A proline, whose side chain closes into a ring with its own backbone, sat on a strand in the target's binding site, which also took in helices bearing hydrophobic and acidic side chains. The target was large ribosomal subunit protein uL23 from Katanobacteria, possibly a single domain of it, and the binder was a nanobody. All structures and effects described here came from a prediction model and may not reflect real binding.

Target sequence: MNTTREVILKPMMTEKTAKVTDKGVYAFSVATWANAQQIKEAVFALFGVKAINVHTIMTKGEIKRSPKSRQLFKKPNSKKAYVTIEKGKKIDIFESLKG

Starting nanobody: QVQLQESGGGLVQPGGSLRLSCSASGSISNFLLIGWYRQALGKQRELVANIFSGGFILYIDSVKGRFTISRDNAKNMVYLQMNSLKPEDTAVYFCNARVRVGPDSYEREDYWGQGTQVTVSS

The predicted pose of the binder on its target:
């Protein structure tokens, strides 16, 4: 069984994130436990480009209470990474998705 | 150490279907990305679909809803089911695997098949 923990979960392709790709910035959904160094390594492994900067944003899931049962439940946390890659390089899957 | 061989291409009329297969001759259990690319005459090779090692499947917008990528781990096979084919889908289709080399390596190896021609014309 492969127990490898995956750092980069999926590319994020929204109108906002598509705009920043022209500046060499690429957005990903990443594992909430992943730090900036792990994200840089995963980008290099997946895409073969060196990340020069990583900015992460954690969104905490809302805690909600069921009015009838009084049970609390929490929506999952999520984490985004905005990755700036070395000058003059591009990540091919994002280029294909713009078209 | 991994050889990829595509099959299933051919000539088909618009609206038709084809199923591409990719046979791997070595282990792809350490894959980072597996998928299909295509190259139309006079154009750059473009992504069609990828499977990420964590299971996320990515399609380009022009094929969403028409193409389905899948794999059979036991047989070391990757498939691309192409439905509702259009003339714009005409291209050479390539199977690709990006594989992690070694447990401590950040290096990857890219393996490509030789391609299979898909032609959609009336």
């Amino acid at each position: 069984m492969n127990t490898t923990r995956e750092v980069i979960l999926k590319p994020m392709m929204t109108e906002k994130t598509a705009k920043v790709t022209d500046k060499g910035v690429y957005a990903f959904s990443v594992a909430t436990w992943a730090n900036a160094q792990q994200i840089k390594e995963a980008v290099f492994a997946l895409f073969g480009v060196k990340a020069i900067n990583v900015h992460t944003i954690m969104t905490k899931g809302e805690i909600k209470r069921s009015p009838k049962s009084r049970q609390l439940f929490k929506k999952p946390n999520s984490k985004k990474a905005y990755v700036t890659i070395e000058k003059g390089k591009k990540i091919d899957i994002f280029e294909s998705l713009k078209g | 150490q991994v050889q990829l061989q595509e099959s299933g291409g051919g000539l088909v009329q618009p609206g038709g279907s084809l199923r591409l297969s990719c046979s791997a001759s070595g282990s792809i259990s350490n894959f980072l990305l597996i998928g299909w690319y295509r190259q139309a005459l006079g154009k750059q090779r473009e992504l069609v679909a990828n499977i990420f090692s964590g299971g996320f499947i990515l399609y380009i917008d022009s094929v969403k809803g028409r193409f389905t990528i899948s794999r059979d781990n036991a047989k070391n096979m990757v498939y691309l089911q192409m439905n509702s084919l259009k003339p714009e889908d005409t291209a050479v289709y390539f199977c690709n695997a990006r594989v992690r080399v070694g447990p401590d390596s950040y290096e990857r190896e890219d393996y490509w098949g030789q391609g299979t021609q898909v032609t959609v014309s009336s």

Residues were numbered sequentially along each chain, without an antibody numbering scheme. Each design was compared with the parent sequence, meaning the best one up to that point.

## Design 1: positions 52 and 58

Two replacements were made in the binder's CDR2: F to H at position 52 and L to F at position 58. F52 had rested on the target's proline, P11, and L58 on target P11, I93 and L97. Here the pair lowered predicted binding, and the parent sequence was kept.

The binder could no longer be placed reliably. A more polar ring at 52 or extra bulk at 58 might have disturbed this hydrophobic patch, but the effects could not be separated.

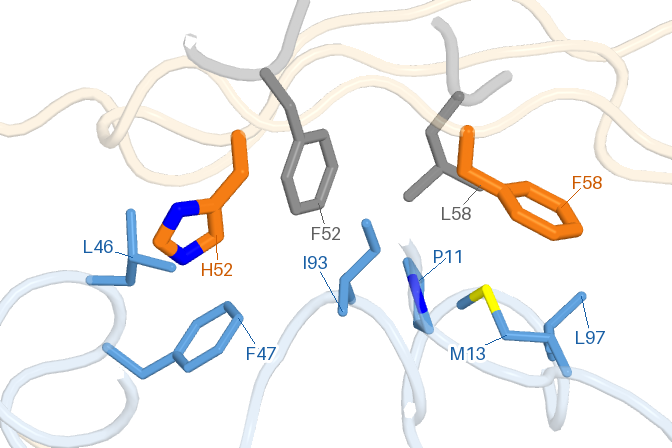
F to H at 52 and L to F at 58 near target P11, I93 and L97, with old side chains gray, new ones orange and target residues blue. In every panel, a dashed line is a polar contact in that particular model; some don't hold up in repeat predictions, and the text doesn't count them.

## Design 2: positions 102 and 104

The binder's CDR3 received G to S at position 102 and D to G at position 104. Neither old residue had made lasting contact with the target. Carrying both replacements, the binder formed a stronger predicted interaction, and this became the parent sequence.

The new residues also stayed clear of the target. Elsewhere, binder R100 gained a salt bridge to target E6, binder S53 settled against E6, and binder Y106 met target A42. Binder R98 lost its salt bridge to target D92, and Y106 its hydrogen bond to target E41. The loop may have shifted, though neither replacement could be credited alone.

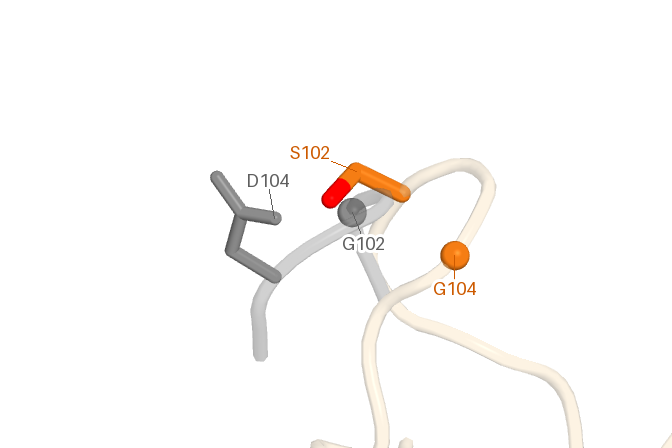
G to S at 102 and D to G at 104, with the old binder overlaid on the new pose and no target residue near enough to draw.

## Design 3: position 58

The replacement was L to Y at position 58, where the binder's leucine had lain against target P11 and L97. The predicted effect on binding was a reduction, so leucine stayed.

No dependable pose emerged. Together with design 1, this suggested that the patch accommodated an aliphatic side chain more easily than a rigid aromatic ring.

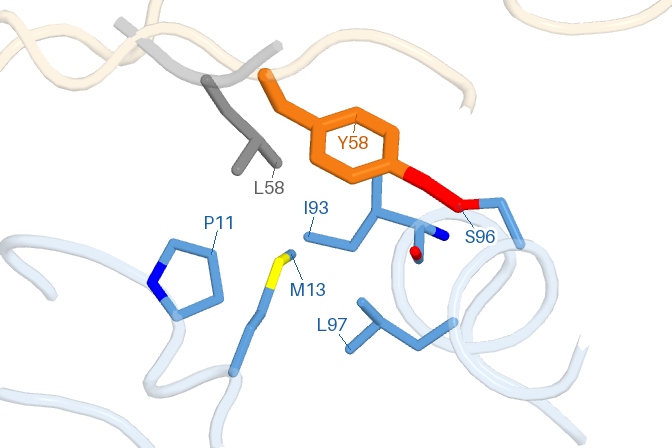
L to Y at 58 among target P11, I93, S96 and L97.

## Design 4: position 32

In the binder's CDR1, the replacement was L to I at position 32. The leucine had touched A45 on a target helix. With isoleucine, the binder was expected to bind far less tightly, and the replacement was dropped.

The model could not settle on a pose, leaving no contacts to explain the result. Isoleucine matches leucine in size but branches closer to the backbone, which may have strained the loop.

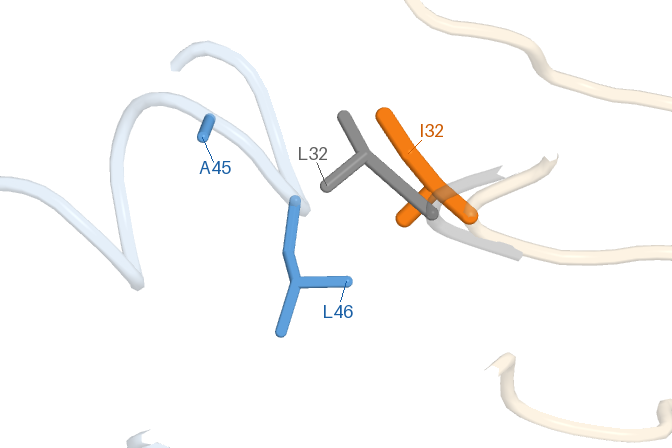
L to I at 32 beside target A45 and L46.

## Design 5: position 100

Next came R to H at position 100 in CDR3, where the binder's arginine had formed a salt bridge with target E6. Relative to the parent sequence, predicted affinity was lowered, and arginine was retained.

Histidine made no persistent contact, and binder S53 no longer nestled against E6. Being shorter and mostly uncharged at neutral pH, histidine was probably a poor partner for the glutamate.

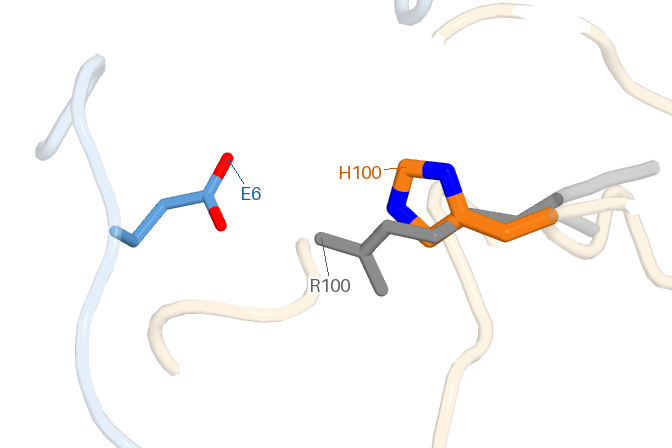
R to H at 100 near target E6.

## Design 6: position 53

The binder's CDR2 received S to G at position 53. The serine had leaned on target E6 and hydrogen-bonded to it. Predicted affinity improved, and this design became the parent sequence.

Glycine only grazed E6, so the contacts did not explain the gain. Its backbone freedom may have suited the CDR2 turn better than serine did.

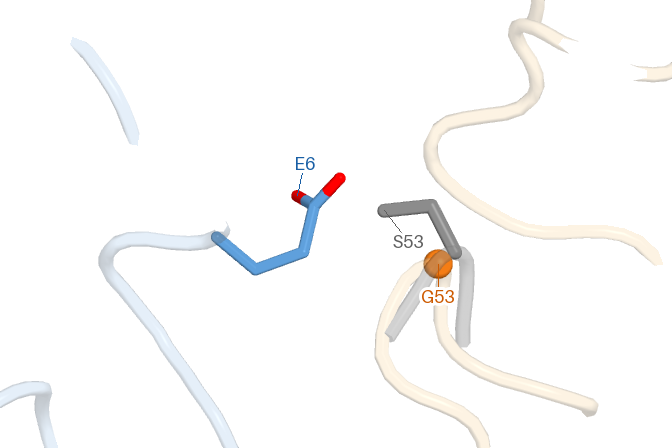
S to G at 53 next to target E6.

## Design 7: position 30

The replacement was N to S at position 30 in CDR1, where the binder's asparagine had just brushed target T4. Here serine lowered predicted binding, and it was not carried forward.

Serine had no regular partner on the target. Binder L32 and R108 gained contact with target L46 and F47 respectively, but binder L47 lost target I93, binder L58 lost target P11, and R108 lost its hydrogen bond to the target's A45 backbone. This peripheral residue may have influenced how the whole binder sat.

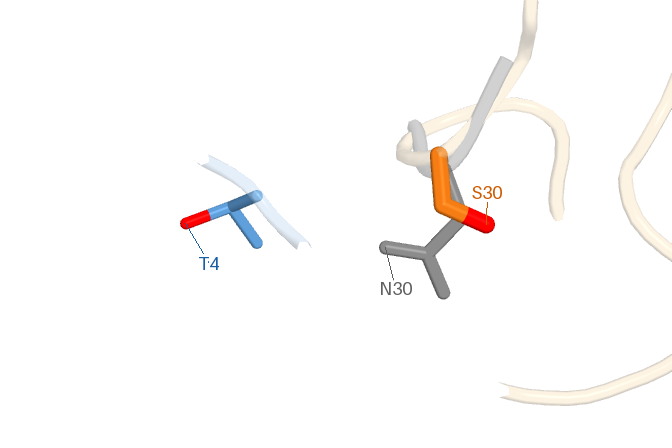
N to S at 30 near target T4.

## Design 8: position 52

This design had F to L at position 52 of the binder, where the ring had rested on target P11. Carrying leucine, the binder formed a much weaker predicted interaction than the parent sequence, which was kept.

Leucine only skimmed target L9, K10 and P11, although binder L32 gained contact with target L46. Aromatic faces stack well on proline, and a broad nonpolar ring probably covered this strand as leucine could not.

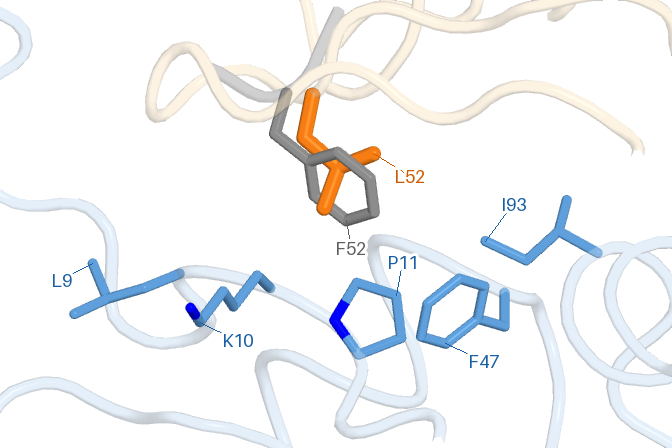
F to L at 52 near target L9, K10 and P11.

## Design 9: position 106

In CDR3, the replacement was Y to F at position 106. The binder's tyrosine had lain against target V7, E41, A42 and A45. The predicted effect on binding was about neutral, and the parent sequence stayed as it was.

Phenylalanine kept only the E41 contact, while binder R108 gained target F47. The tyrosine hydroxyl appeared dispensable in this setting.

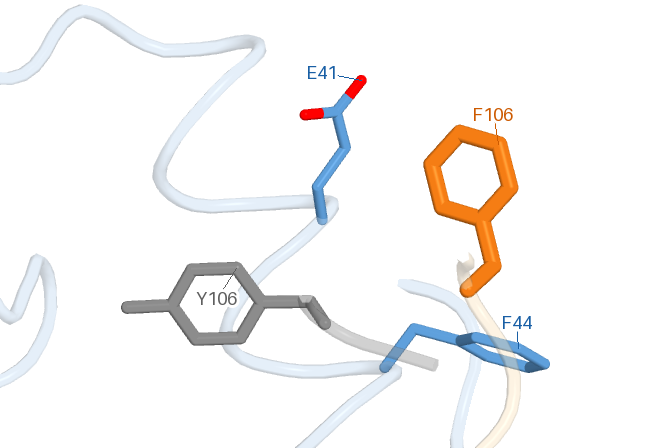
Y to F at 106 near target E41 and F44, with the old binder overlaid on the new pose.

## Design 10: positions 56 and 106

The binder received F to S at position 56 in CDR2 and Y to W at position 106. F56 had covered target K10 and P11, and Y106 had touched target V7, E41, A42 and A45. With both replacements, the binder was expected to bind less tightly, and neither was kept.

Serine hydrogen-bonded to the target's L9 backbone, tryptophan lay against target F44, and binder R108 gained target F47. Lost cover over P11 or the displaced ring at 106 could each have been responsible.

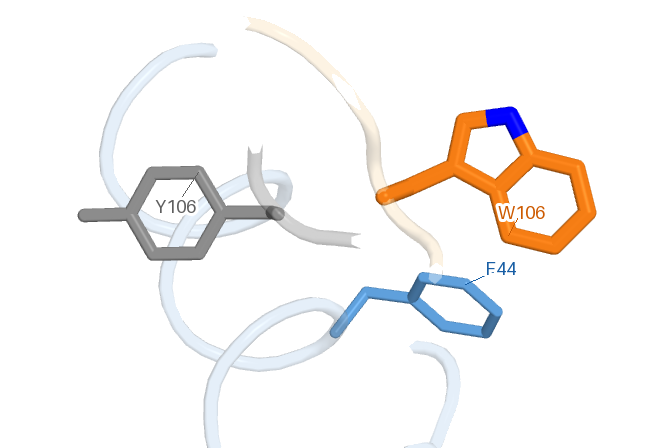
Y to W at 106 beside target F44, with the old binder overlaid on the new pose.

## Design 11: position 32

The replacement was L to G at position 32, where the binder's leucine had touched target A45. Relative to the parent sequence, predicted affinity was raised, and glycine was carried forward.

Glycine lightly brushed target E6 and L46. Binder F52 spread onto target L9 and K10, and binder R98 onto L46, while binder L33, L58 and Y106 lost target L46, I93 and A42 respectively. Removing the side chain may have let neighbouring residues seat better, consistent with isoleucine fitting poorly here.

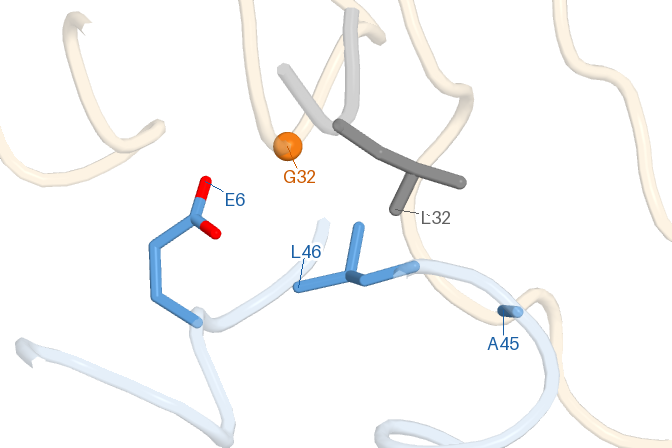
L to G at 32 near target E6, A45 and L46.

## Design 12: position 108

The binder's CDR3 received R to Y at position 108. The arginine had hydrogen-bonded to the backbone of target F44, A45 and L46 and lain against F44, A45, F47 and G48. Predicted affinity worsened greatly, so arginine stayed.

Tyrosine touched A45 and L46 without those hydrogen bonds, and binder F52, R98 and R100 also lost contacts. A helix ends with unpaired carbonyl oxygens and a partial negative charge, so arginine had probably served as a cap that tyrosine could not reproduce.

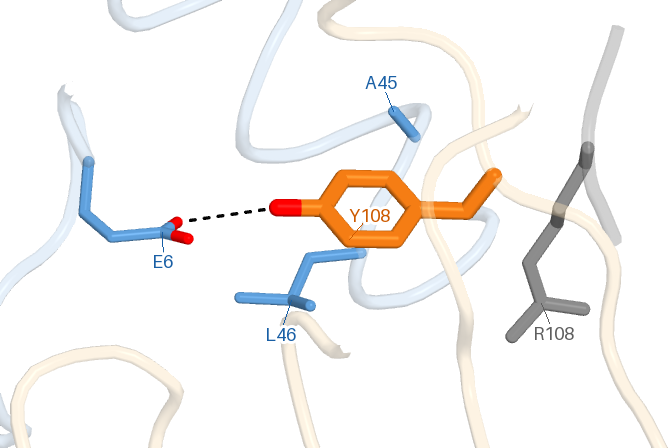
R to Y at 108 near target E6, A45 and L46, with the old binder overlaid on the new pose.

## Design 13: position 32

Next came G to W at position 32, where the binder's glycine had made glancing contact with target E6 and L46. Here tryptophan lowered predicted binding, and glycine was retained.

The ring pressed against target A42, A45 and L46. Binder L33 and F52 gained L46, and binder Y106 gained target V7. However, F52 left target L9 and K10, and binder R98 stopped leaning on L46, reversing the gains seen with glycine. Bulk here probably held these neighbours out of place.

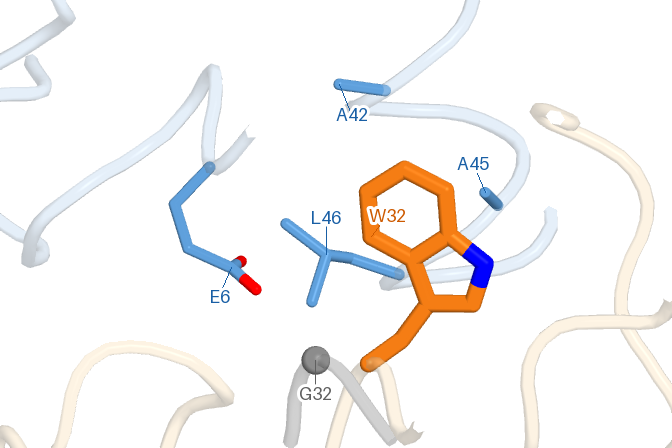
G to W at 32 among target E6, A42, A45 and L46.

## Design 14: positions 56 and 106

The replacements were F to I at position 56 and Y to D at position 106. Binder F56 had covered target K10 and P11, while Y106 had rested on target E41 and hydrogen-bonded to it. Carrying both, the binder formed a far weaker predicted interaction, and the pair was discarded.

The binder's placement became uncertain. Aspartate might have repelled E41, and isoleucine offered P11 no flat face, but neither was tested alone.

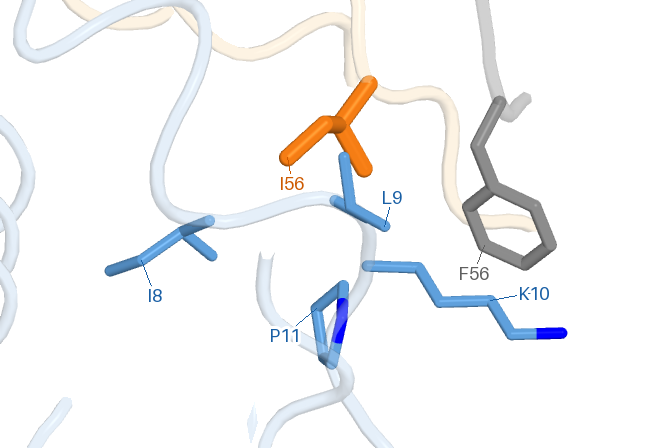
F to I at 56 near target I8, L9, K10 and P11.

## Design 15: position 100

This design had R to P at position 100. The binder's arginine had lain along target T4 and E6, forming a salt bridge with E6. The predicted effect on binding was a reduction, and the parent sequence was kept.

Proline touched target T4, R5 and L46, and the backbone of binder G104 hydrogen-bonded to target E41. Binder V101 lost target E41 and A42, and binder R108 lost target F47. As with histidine, the missing salt bridge was a likely cost, and proline may also have reshaped the loop.

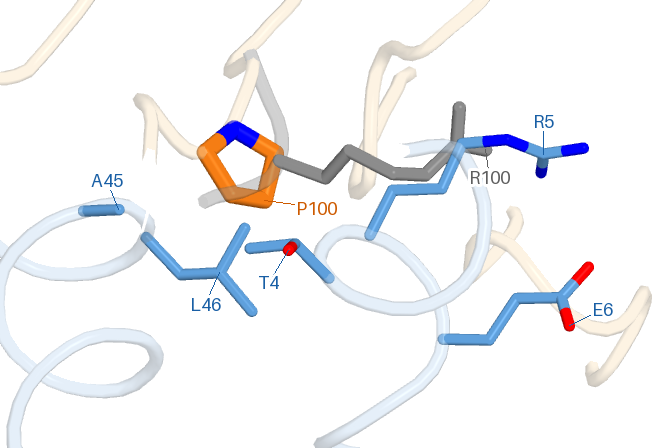
R to P at 100 near target T4, R5, E6 and L46.

## Design 16: position 106

The replacement was Y to V at position 106, where the binder's tyrosine had contacted and hydrogen-bonded to target E41. With valine, the binder was expected to bind less tightly, so tyrosine stayed.

Valine merely grazed target F44, while binder F52 lost target L9 and binder V101 lost target A42. Since phenylalanine had been tolerated, a ring able to lie against E41 probably mattered more than the hydrogen bond.

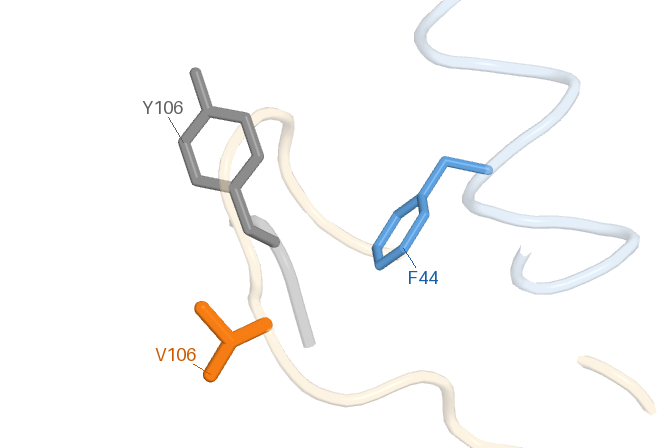
Y to V at 106 near target F44, with the old binder overlaid on the new pose.

## Design 17: position 108

The replacement was R to L at position 108, where the binder's arginine had contacted the target from F44 to G48 and donated hydrogen bonds to its backbone. Relative to the parent sequence, predicted affinity was sharply lowered, and leucine was rejected.

Leucine touched only A45 and L46. Binder L58 gained target I93, and binder Y106 gained target V7 and a hydrogen bond to target Q38. Binder F52 lost target L9 and K10, and binder R98 lost its salt bridge to target D92. As with tyrosine, nonpolar contact apparently could not replace the helix cap.

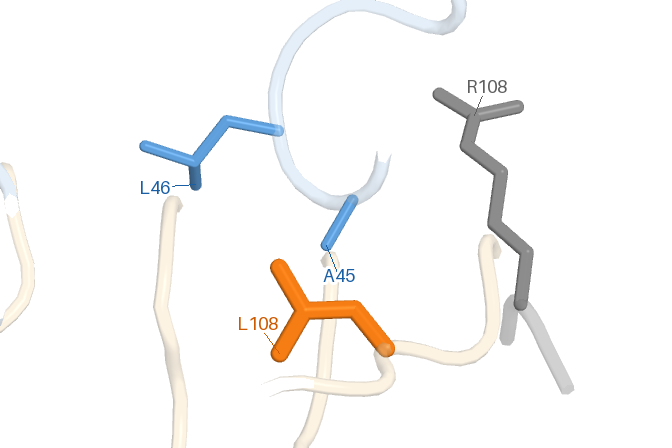
R to L at 108 beside target A45 and L46, with the old binder overlaid on the new pose.

## What the predictions favored

The best overall was design 11, which carried L to G at position 32, S to G at position 53, G to S at position 102 and D to G at position 104. It was predicted to bind far better than the starting nanobody, with moderate confidence in the modelled interface.

Final nanobody: QVQLQESGGGLVQPGGSLRLSCSASGSISNFGLIGWYRQALGKQRELVANIFGGGFILYIDSVKGRFTISRDNAKNMVYLQMNSLKPEDTAVYFCNARVRVSPGSYEREDYWGQGTQVTVSS

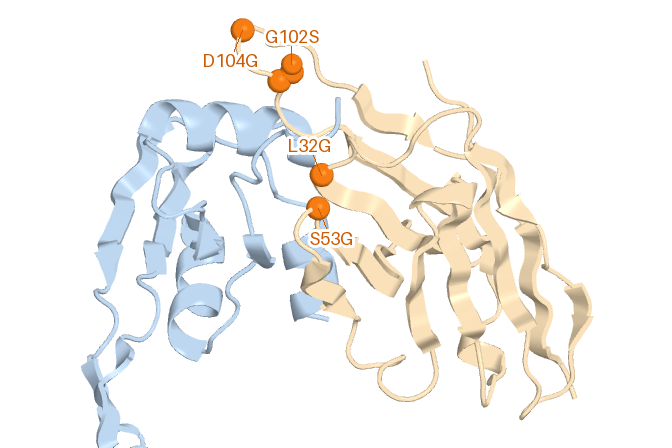
The final complex, with the target pale blue, the binder pale orange and side chains that differ from the start as orange spheres.

The predictions favored two arginines in the binder: R108, capping the target helix at F44 to L46, and R100, pairing with target E6. Binder R98 also reached target L46 and D92, although it was never varied.

Around target P11, they favored phenylalanine at binder position 52 and leucine at 58. Binder F56 covered the same strand but was only replaced in pairs, and the untested framework residues L47 and I60 met target I93 and S96. Beside target E41, tyrosine or phenylalanine suited binder position 106. Glycine was preferred at 32 and 53, and asparagine over serine at 30.

The changes to avoid, by these predictions, were removing either tested arginine, shrinking the rings at 52 or 106, placing an aromatic ring at 58, and putting a bulky or β-branched side chain at 32.